# Nanobody substitutions against a DUF1610 protein

The target is a DUF1610 domain-containing protein from Thermoprotei.

Target sequence: MVSLLGTNAGGHLGWITKRCVICNRRLIVGKDKIYHCPKCVKLGIQAYFCEADGKVLHGKCPYCGNELVPLL

Starting nanobody, numbered sequentially along its chain: QVQLVESGGGMVQPGGSLRLSCAASGFTIHHHTMSWVRRAPGKGPEWVSTIYFIGGNPSYADSVKGRFTISRDNAKNTLYLQMNSLKPEDTALYYCTALHLPYHYYDGRAEEYWGQGTQVTVSS

Structure prediction before any mutation:
Amino acid sequence: MVSLLGTNAGGHLGWITKRCVICNRRLIVGKDKIYHCPKCVKLGIQAYFCEADGKVLHGKCPYCGNELVPLL
Amino acid sequence: QVQLVESGGGMVQPGGSLRLSCAASGFTIHHHTMSWVRRAPGKGPEWVSTIYFIGGNPSYADSVKGRFTISRDNAKNTLYLQMNSLKPEDTALYYCTALHLPYHYYDGRAEEYWGQGTQVTVSS
Repeated sequence: MVSLLGTNAGGHLGWITKRCVICNRRLIVGKDKIYHCPKCVKLGIQAYFCEADGKVLHGKCPYCGNELVPLL
Repeated sequence: QVQLVESGGGMVQPGGSLRLSCAASGFTIHHHTMSWVRRAPGKGPEWVSTIYFIGGNPSYADSVKGRFTISRDNAKNTLYLQMNSLKPEDTALYYCTALHLPYHYYDGRAEEYWGQGTQVTVSS
């Protein structure tokens, strides 16, 4: 049984992760609930948010004011 | 050192107008999302308005839409709140806030700065 999660440059277990802009908590894609701003991400800004801070922001992107969208 | 200093508060009758100013130093407001937050006597903070870093239209609380206008003058490094048609329920201490937002995770996390507030009192 081979896991793609076990491959990276250092031979360590690798995860697809994002960081919450507000609290800097590491968010695991597929495990944690992650929100993002599609407009800002297209501009090259790493606009990702944990569920808790998405609620604090009332579902609005702090960069541009657009609605935050779940990262699927 | 980052500083936000609000001014322009005072006493005004219902229906009147005031313009609040928030002078920023130690950073350039052009690169920050800026907000007004108010605190009425005996109540917690209430968000009023936000003008965004990337642009787009400002946002307003429902209670102030159509009456308040947020704006900024980047050359003077100053944020404004034009308040028209003031009501007694607008009585509060008004705070200016600035939100520093990173582009990348290694730039750190968001940081929020607050002024000391300016008092607005609306009464007959």

All structures and binding outcomes here are computed predictions, untested by experiment.

## Step 1: Leu101→Phe

In the binder's CDR3 loop, Leu101 rests against target Pro62 and Tyr63. What happens when it becomes phenylalanine?

The substitution is predicted to diminish binding, so the starting design remains the current lead. No reliable pose emerges, but a rigid ring may fit poorly where leucine sits.

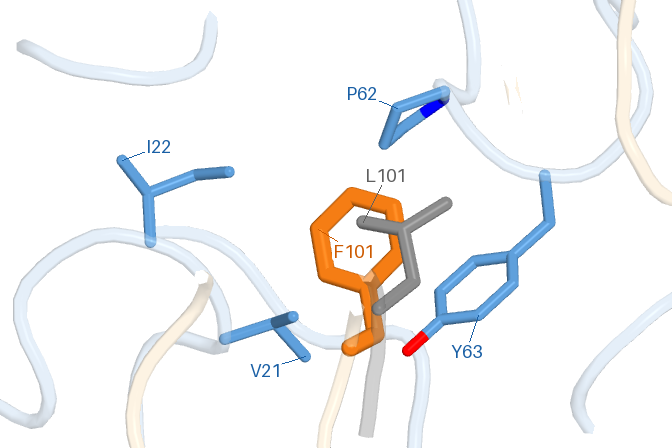
Leu101→Phe, with the old side chain gray, the new one orange, and target Val21, Ile22, Pro62 and Tyr63 blue. These views use one predicted model apiece and draw its polar contacts as dashes; the text counts only contacts that most of the models share.

## Step 2: Leu101→His

How does histidine fare in place of Leu101, against the same target Pro62 and Tyr63?

The calculation strongly disfavors it, and leucine stays. The binder cannot be placed with confidence; a polar ring plausibly suits this largely nonpolar patch even less than phenylalanine does.

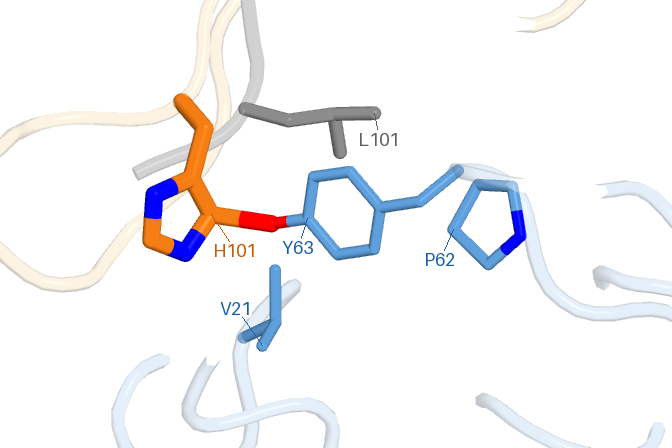
Leu101→His beside target Val21, Pro62 and Tyr63.

## Step 3: Leu101→Phe and Ala110→Lys

CDR3's Ala110 touches target Val21 and Ile22 and shares a backbone hydrogen bond with Val21. What if it becomes lysine while Leu101, on target Pro62 and Tyr63, becomes phenylalanine?

Predicted binding diminishes sharply, and both are dropped. There is no dependable pose. The loss exceeds that in step 1, suggesting that the long, charged lysine adds a penalty in this pairing.

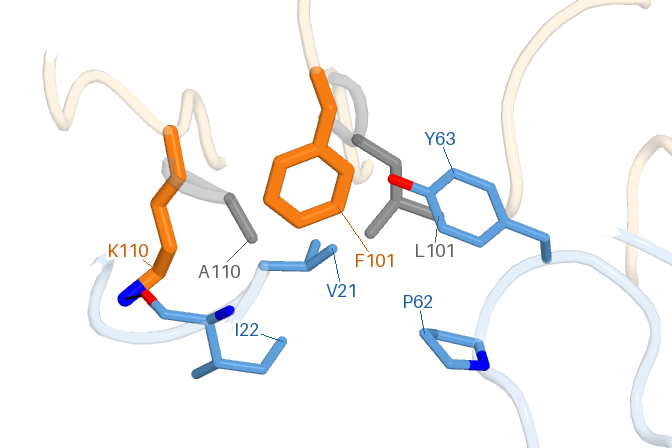
Leu101→Phe and Ala110→Lys with target Val21, Ile22, Pro62 and Tyr63.

## Step 4: Tyr52→Phe

Tyr52 in CDR2 lies along the target stretch from Pro62 to Gly65. What does removing its hydroxyl do?

Predicted binding is essentially unchanged, and tyrosine is retained. Phenylalanine covers the same stretch, so the ring probably does the work.

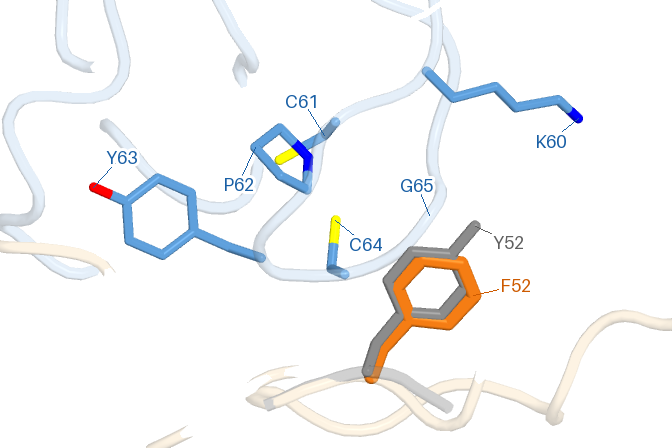
Tyr52→Phe along target Lys60 to Gly65.

## Step 5: Phe53→Val

CDR2's Phe53 leans on target Tyr63, and their backbones share a hydrogen bond. How does the smaller valine compare?

Valine is predicted to boost binding and joins the current lead. Both interactions persist, and binder Tyr103 now also meets target Tyr63. Removing the bulky ring may let the two loops close around that residue.

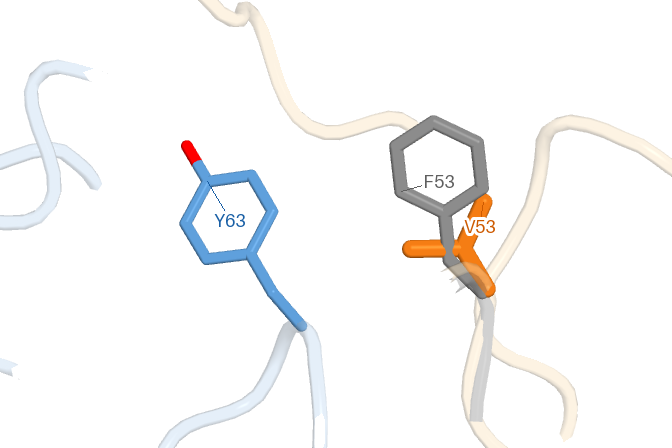
Phe53→Val next to target Tyr63.

## Step 6: Leu101→Phe

With Val53 in place, binder Leu101 still contacts target Pro62 and Tyr63. How does phenylalanine fare in this setting?

It is heavily disfavored by the calculation and discarded. Again no trustworthy pose forms, so trimming residue 53 apparently does not make a ring acceptable here.

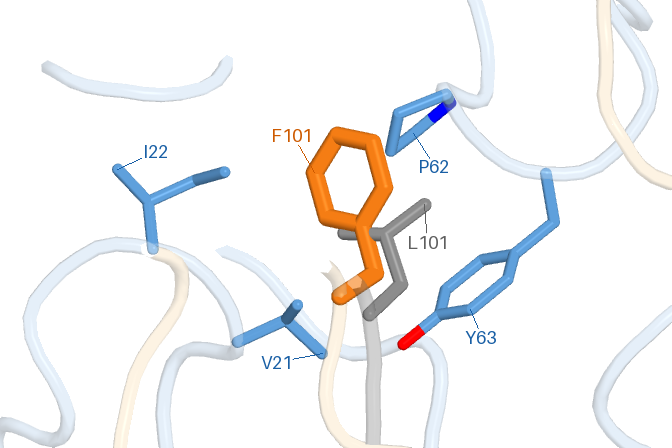
Leu101→Phe amid target Val21, Ile22, Pro62 and Tyr63.

## Step 7: His104→Tyr

In the current lead, CDR3's His104 touches target Gln46 and hydrogen-bonds to the backbone of target Gly44. What follows from a tyrosine here?

The calculation is indifferent, so histidine stays. Tyrosine only grazes Gly44, and binder Tyr105 loses its backbone hydrogen bond to Gln46. These contacts seem to contribute little.

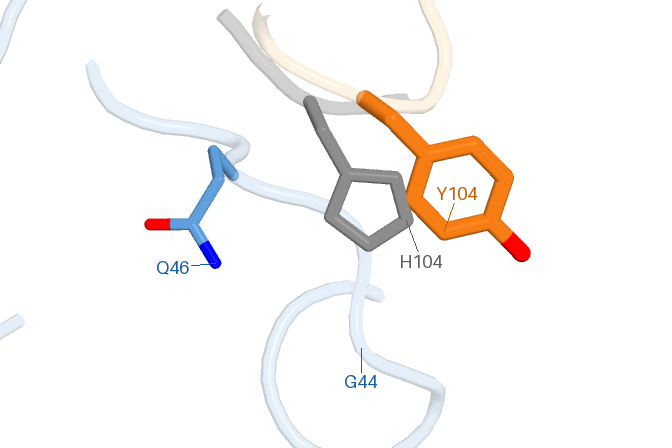
His104→Tyr near target Gly44 and Gln46.

## Step 8: Tyr52→Glu and Gly55→Leu

In CDR2, Tyr52 covers target Pro62 to Gly65, while Gly55 brushes target Tyr63 and Cys64. What if they become glutamate and leucine, respectively?

Together they are predicted to diminish binding greatly, and neither is kept. No reliable pose results. Trading a ring for a charge could spoil the packing, though this step alone cannot separate the two substitutions.

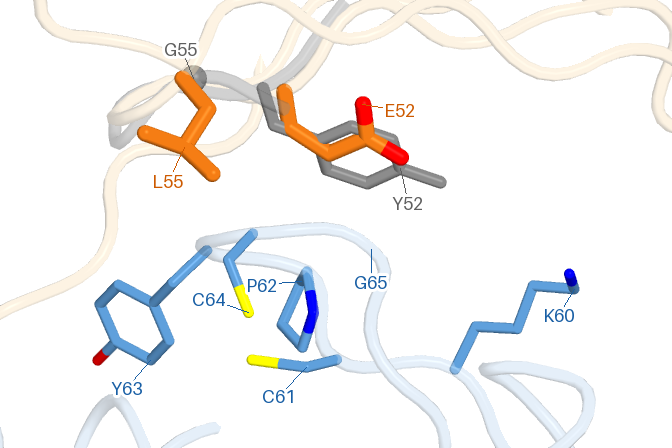
Tyr52→Glu and Gly55→Leu with target Lys60 to Gly65.

## Step 9: Gly55→Ala

Binder Gly55 makes only glancing contact with target Tyr63 and Cys64. What does adding a methyl group do?

Computed binding holds level, and the current lead stands. The alanine backbone forms a hydrogen bond with target Lys39, perhaps worth little because water competes for such bonds.

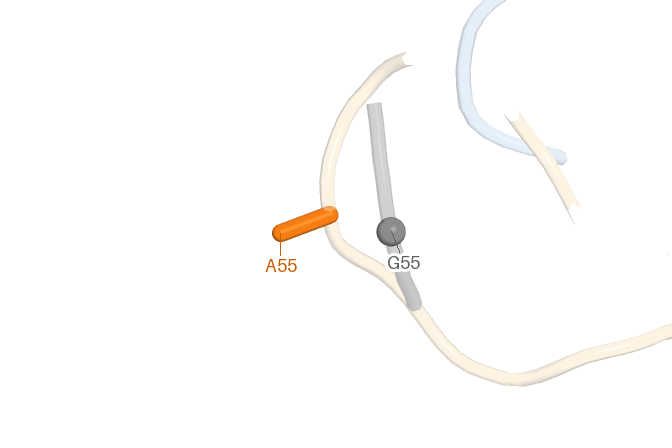
Gly55→Ala, with no target residue near enough to draw.

## Step 10: Gly55→Leu

What if the same glycine, at the edge of target Tyr63 and Cys64, becomes the larger leucine?

This is neutral in the calculation, and glycine remains. Leucine skims target Lys39, while binder Asn57 gains a hydrogen bond to the backbone of target Cys64 and binder Ile54 loses contact with that cysteine. Since leucine alone is tolerated, Tyr52→Glu probably drives the loss in step 8.

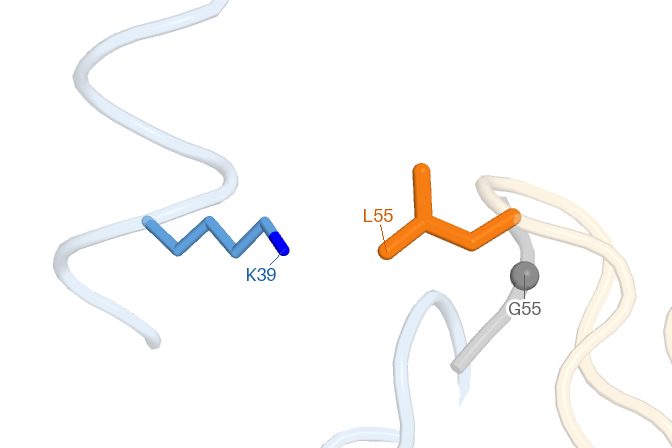
Gly55→Leu beside target Lys39.

## Step 11: Gly56→Asp and Arg109→Lys

CDR2's Gly56 has no lasting target contact, and CDR3's Arg109 lightly touches target Cys23 and Asn24. How do aspartate at 56 and lysine at 109 fare?

The pair leaves predicted binding about where it is and is not adopted. Asp56 makes no stable contact, while Lys109 settles against Cys23. Both positions appear peripheral.

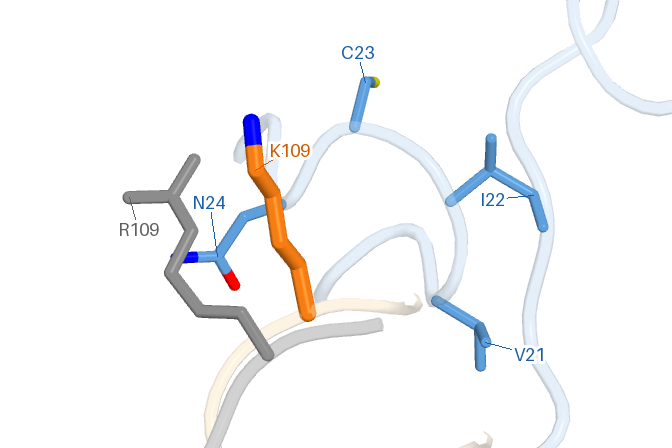
Arg109→Lys by target Val21 to Asn24.

## Step 12: Thr33→Met

Thr33 in CDR1 hydrogen-bonds to the backbone of target Pro62. What is the effect of methionine?

The calculation disfavors it, so threonine stays. Methionine contacts target Leu57 and Pro62 but lacks the hydrogen bond. Binder Tyr52 trades target Tyr63 for Cys61, and binder Ala110 loses its packing against target Val21. The added nonpolar contact apparently cannot repay these losses.

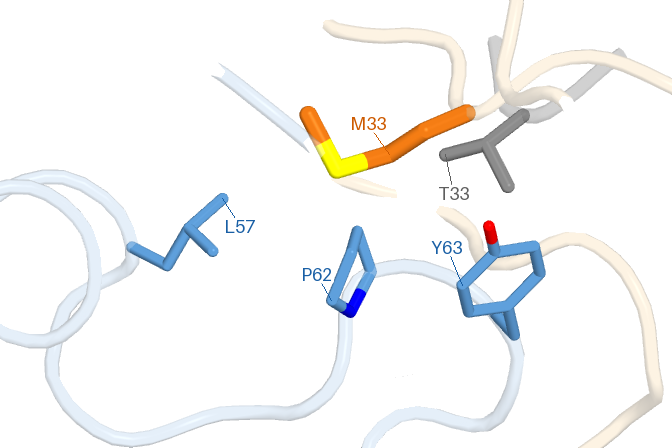
Thr33→Met with target Leu57, Pro62 and Tyr63.

## Step 13: Leu101→Asp

What happens if binder Leu101, lying against target Pro62 and Tyr63, becomes a short, charged aspartate?

Predicted binding hardly moves, and leucine is retained. Asp101 has no stable target contact, and CDR3 binds differently. Binder Pro102 loses its contact with target Val21 and its hydrogen bond to Tyr63, and binder Tyr103 loses its backbone bond to target Gln46. Binder Leu99 now covers Pro62 and Tyr63 while binder His100 hydrogen-bonds to Tyr63, which probably compensates.

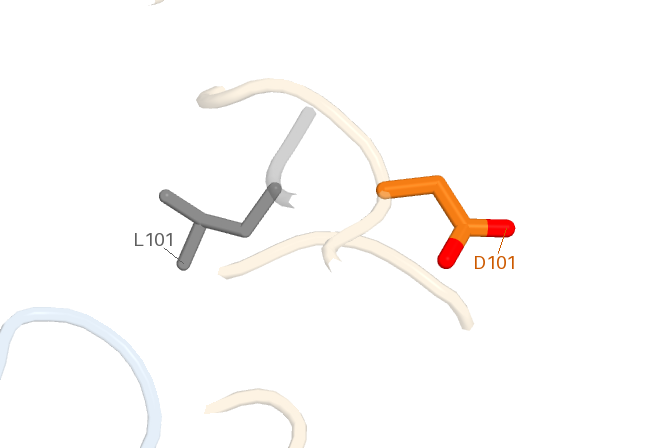
Leu101→Asp, with the old binder overlaid on the new pose and no target residue close enough to draw.

## Step 14: Gly55→Ala and Leu101→Asp

Binder Gly55 grazes target Tyr63 and Cys64, and binder Leu101 sits on target Pro62 and Tyr63. What comes of combining alanine at 55 with aspartate at 101?

The calculation shows no clear preference, and the current lead stands. Ala55 again bonds to target Lys39, and CDR3 loses the same contacts as in step 13, with binder Leu99 and His100 taking over at Tyr63. The substitutions seem to act independently.

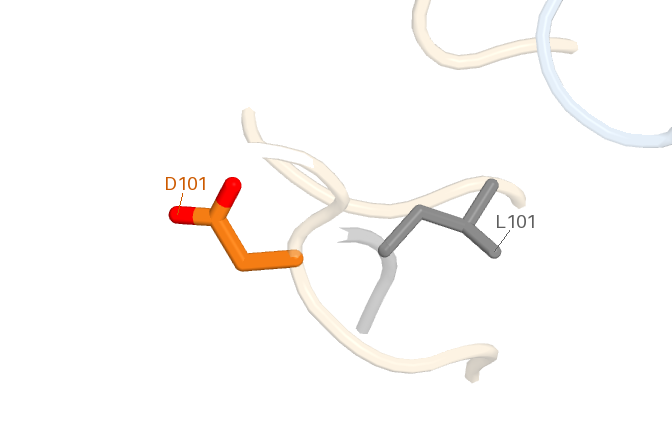
Leu101→Asp, with the old binder laid onto the new pose and no target residue within drawing range.

## Step 15: Ser59→Ile

Ser59 in CDR2 just reaches target Lys60. How does a branched, nonpolar isoleucine compare?

Modelled binding is much the same, so serine stays. Isoleucine finds no steady partner, although binder Arg109 rests more firmly on target Cys23. Position 59 likely matters little to the interface.

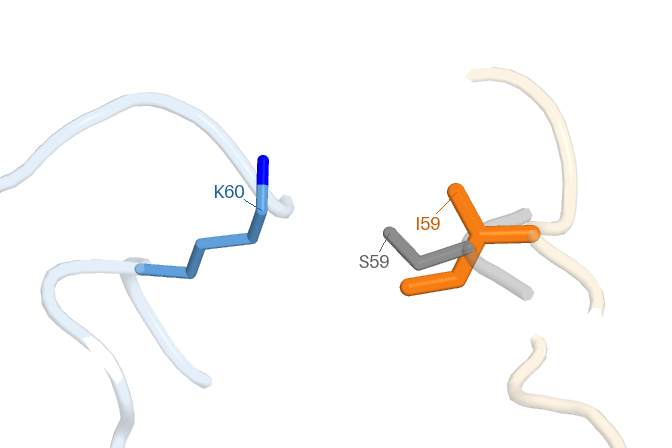
Ser59→Ile near target Lys60.

## Step 16: Pro58→Ile and Glu112→Leu

Neither Pro58 in CDR2 nor Glu112 in CDR3 keeps contact with the target. What if they become isoleucine and leucine, respectively?

The pair is favored by the calculation, and both enter the current lead. Neither new residue holds a target contact. Binder Asn57 gains a hydrogen bond to the backbone of target Cys64, but that bond also appears in step 10 without net benefit. The contacts do not clearly explain the gain, and neither substitution can be credited alone.

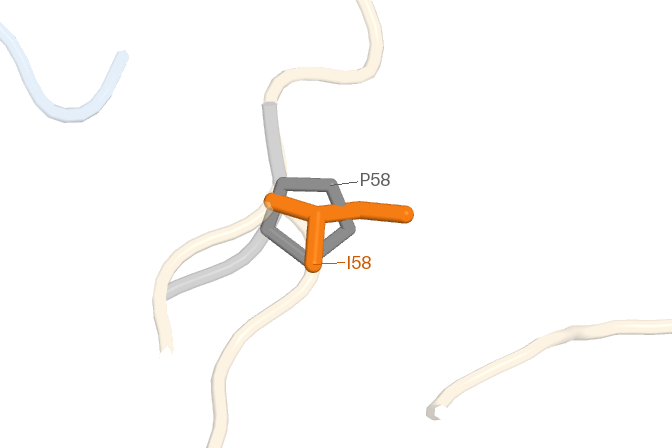
Pro58→Ile, with no target residue close enough to show.

## Step 17: Asn57→Gln

CDR2's Asn57 now hydrogen-bonds to the backbone of target Cys64. What does lengthening it to glutamine do?

Little changes in predicted binding, and asparagine is kept. Glutamine gives up the bond and lies against target Gly65, suggesting that the bond is replaceable.

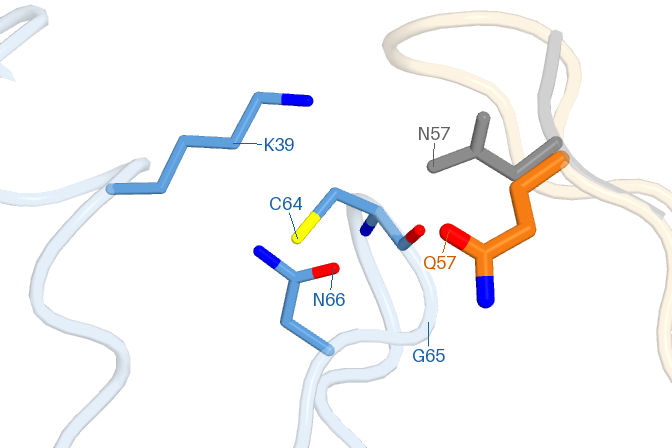
Asn57→Gln with target Lys39, Cys64, Gly65 and Asn66.

## Step 18: Tyr103→Ile

CDR3's Tyr103 contacts target Ile45 and Tyr63 and shares a backbone hydrogen bond with target Gln46. How does isoleucine fare?

A boost in binding is predicted, and Ile103 is carried forward. It keeps the Ile45 and Tyr63 contacts, although it and binder Tyr105 lose their bonds to Gln46, and binder Ala110 leaves target Ile22. A compact aliphatic side chain may fit this nonpolar spot well enough to outweigh those losses.

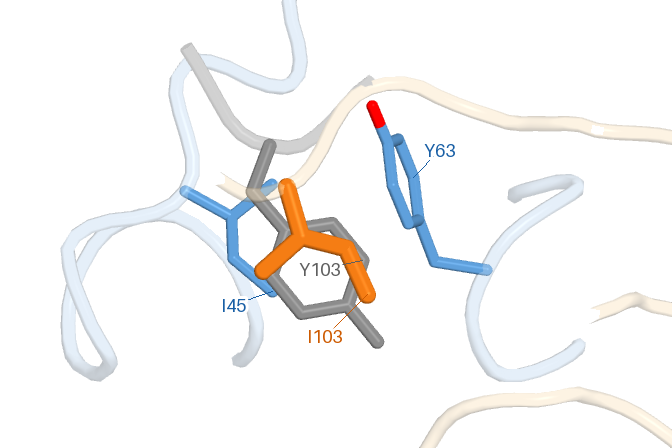
Tyr103→Ile against target Ile45 and Tyr63.

## Step 19: Thr33→Trp

Binder Thr33 still hydrogen-bonds to the backbone of target Pro62. What happens with tryptophan there?

It is predicted to diminish binding severely, and threonine remains. The ring touches Pro62 without the hydrogen bond, and binder Ile54 loses target Ile45, though binder Ala110 regains target Ile22. As with methionine, the likely cost is a lost bond plus bulk that disturbs nearby packing.

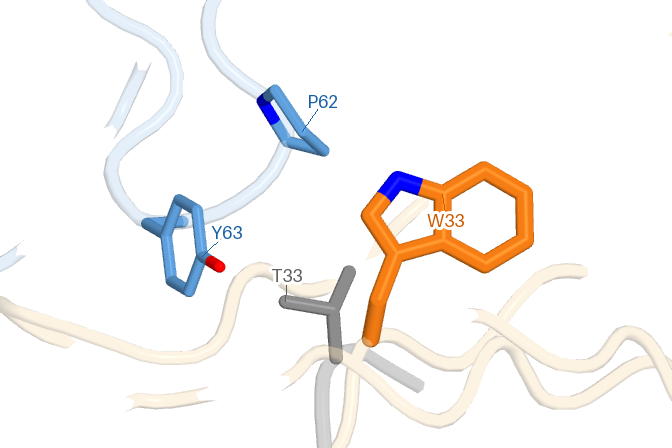
Thr33→Trp beside target Pro62 and Tyr63.

## The final design and what the target wants

The best design overall carries Phe53→Val, Pro58→Ile, Tyr103→Ile and Glu112→Leu. The calculation strongly favors it over the start, with moderate confidence in its interface.

Final sequence: QVQLVESGGGMVQPGGSLRLSCAASGFTIHHHTMSWVRRAPGKGPEWVSTIYVIGGNISYADSVKGRFTISRDNAKNTLYLQMNSLKPEDTALYYCTALHLPIHYYDGRAELYWGQGTQVTVSS

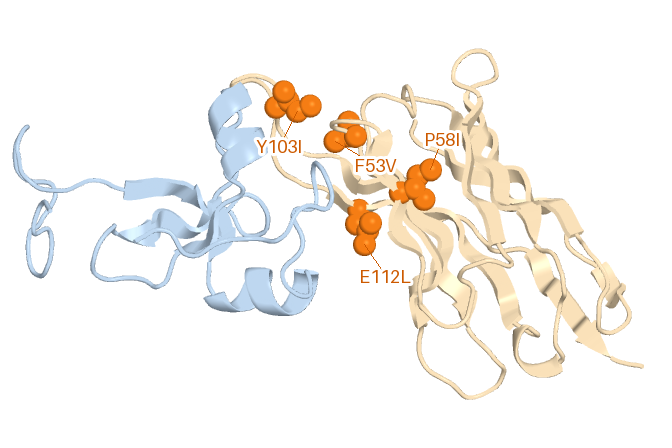
The final complex, with the target pale blue, the binder pale orange and side chains that differ from the start as orange spheres.

The predictions favor a binder that surrounds target Pro62 and Tyr63. On the binder, that means a small hydrogen-bonding threonine at 33, an aromatic ring at 52, and backbone hydrogen bonds from 53, 54 and 102 to target Tyr63. Aliphatic side chains are favored over the rings tested at 53, 101 and 103, with Ile54 and Ile103 also reaching target Ile45. Ile58 and Leu112 are favored as a pair, for reasons that remain unclear.

The substitutions tried at binder positions 55, 56, 57, 59, 104 and 109 make little predicted difference, and aspartate at 101 is tolerated with a rearranged CDR3. The predictions argue against bulky residues at 33, rings at 101 and, less certainly, glutamate at 52 and lysine at 110.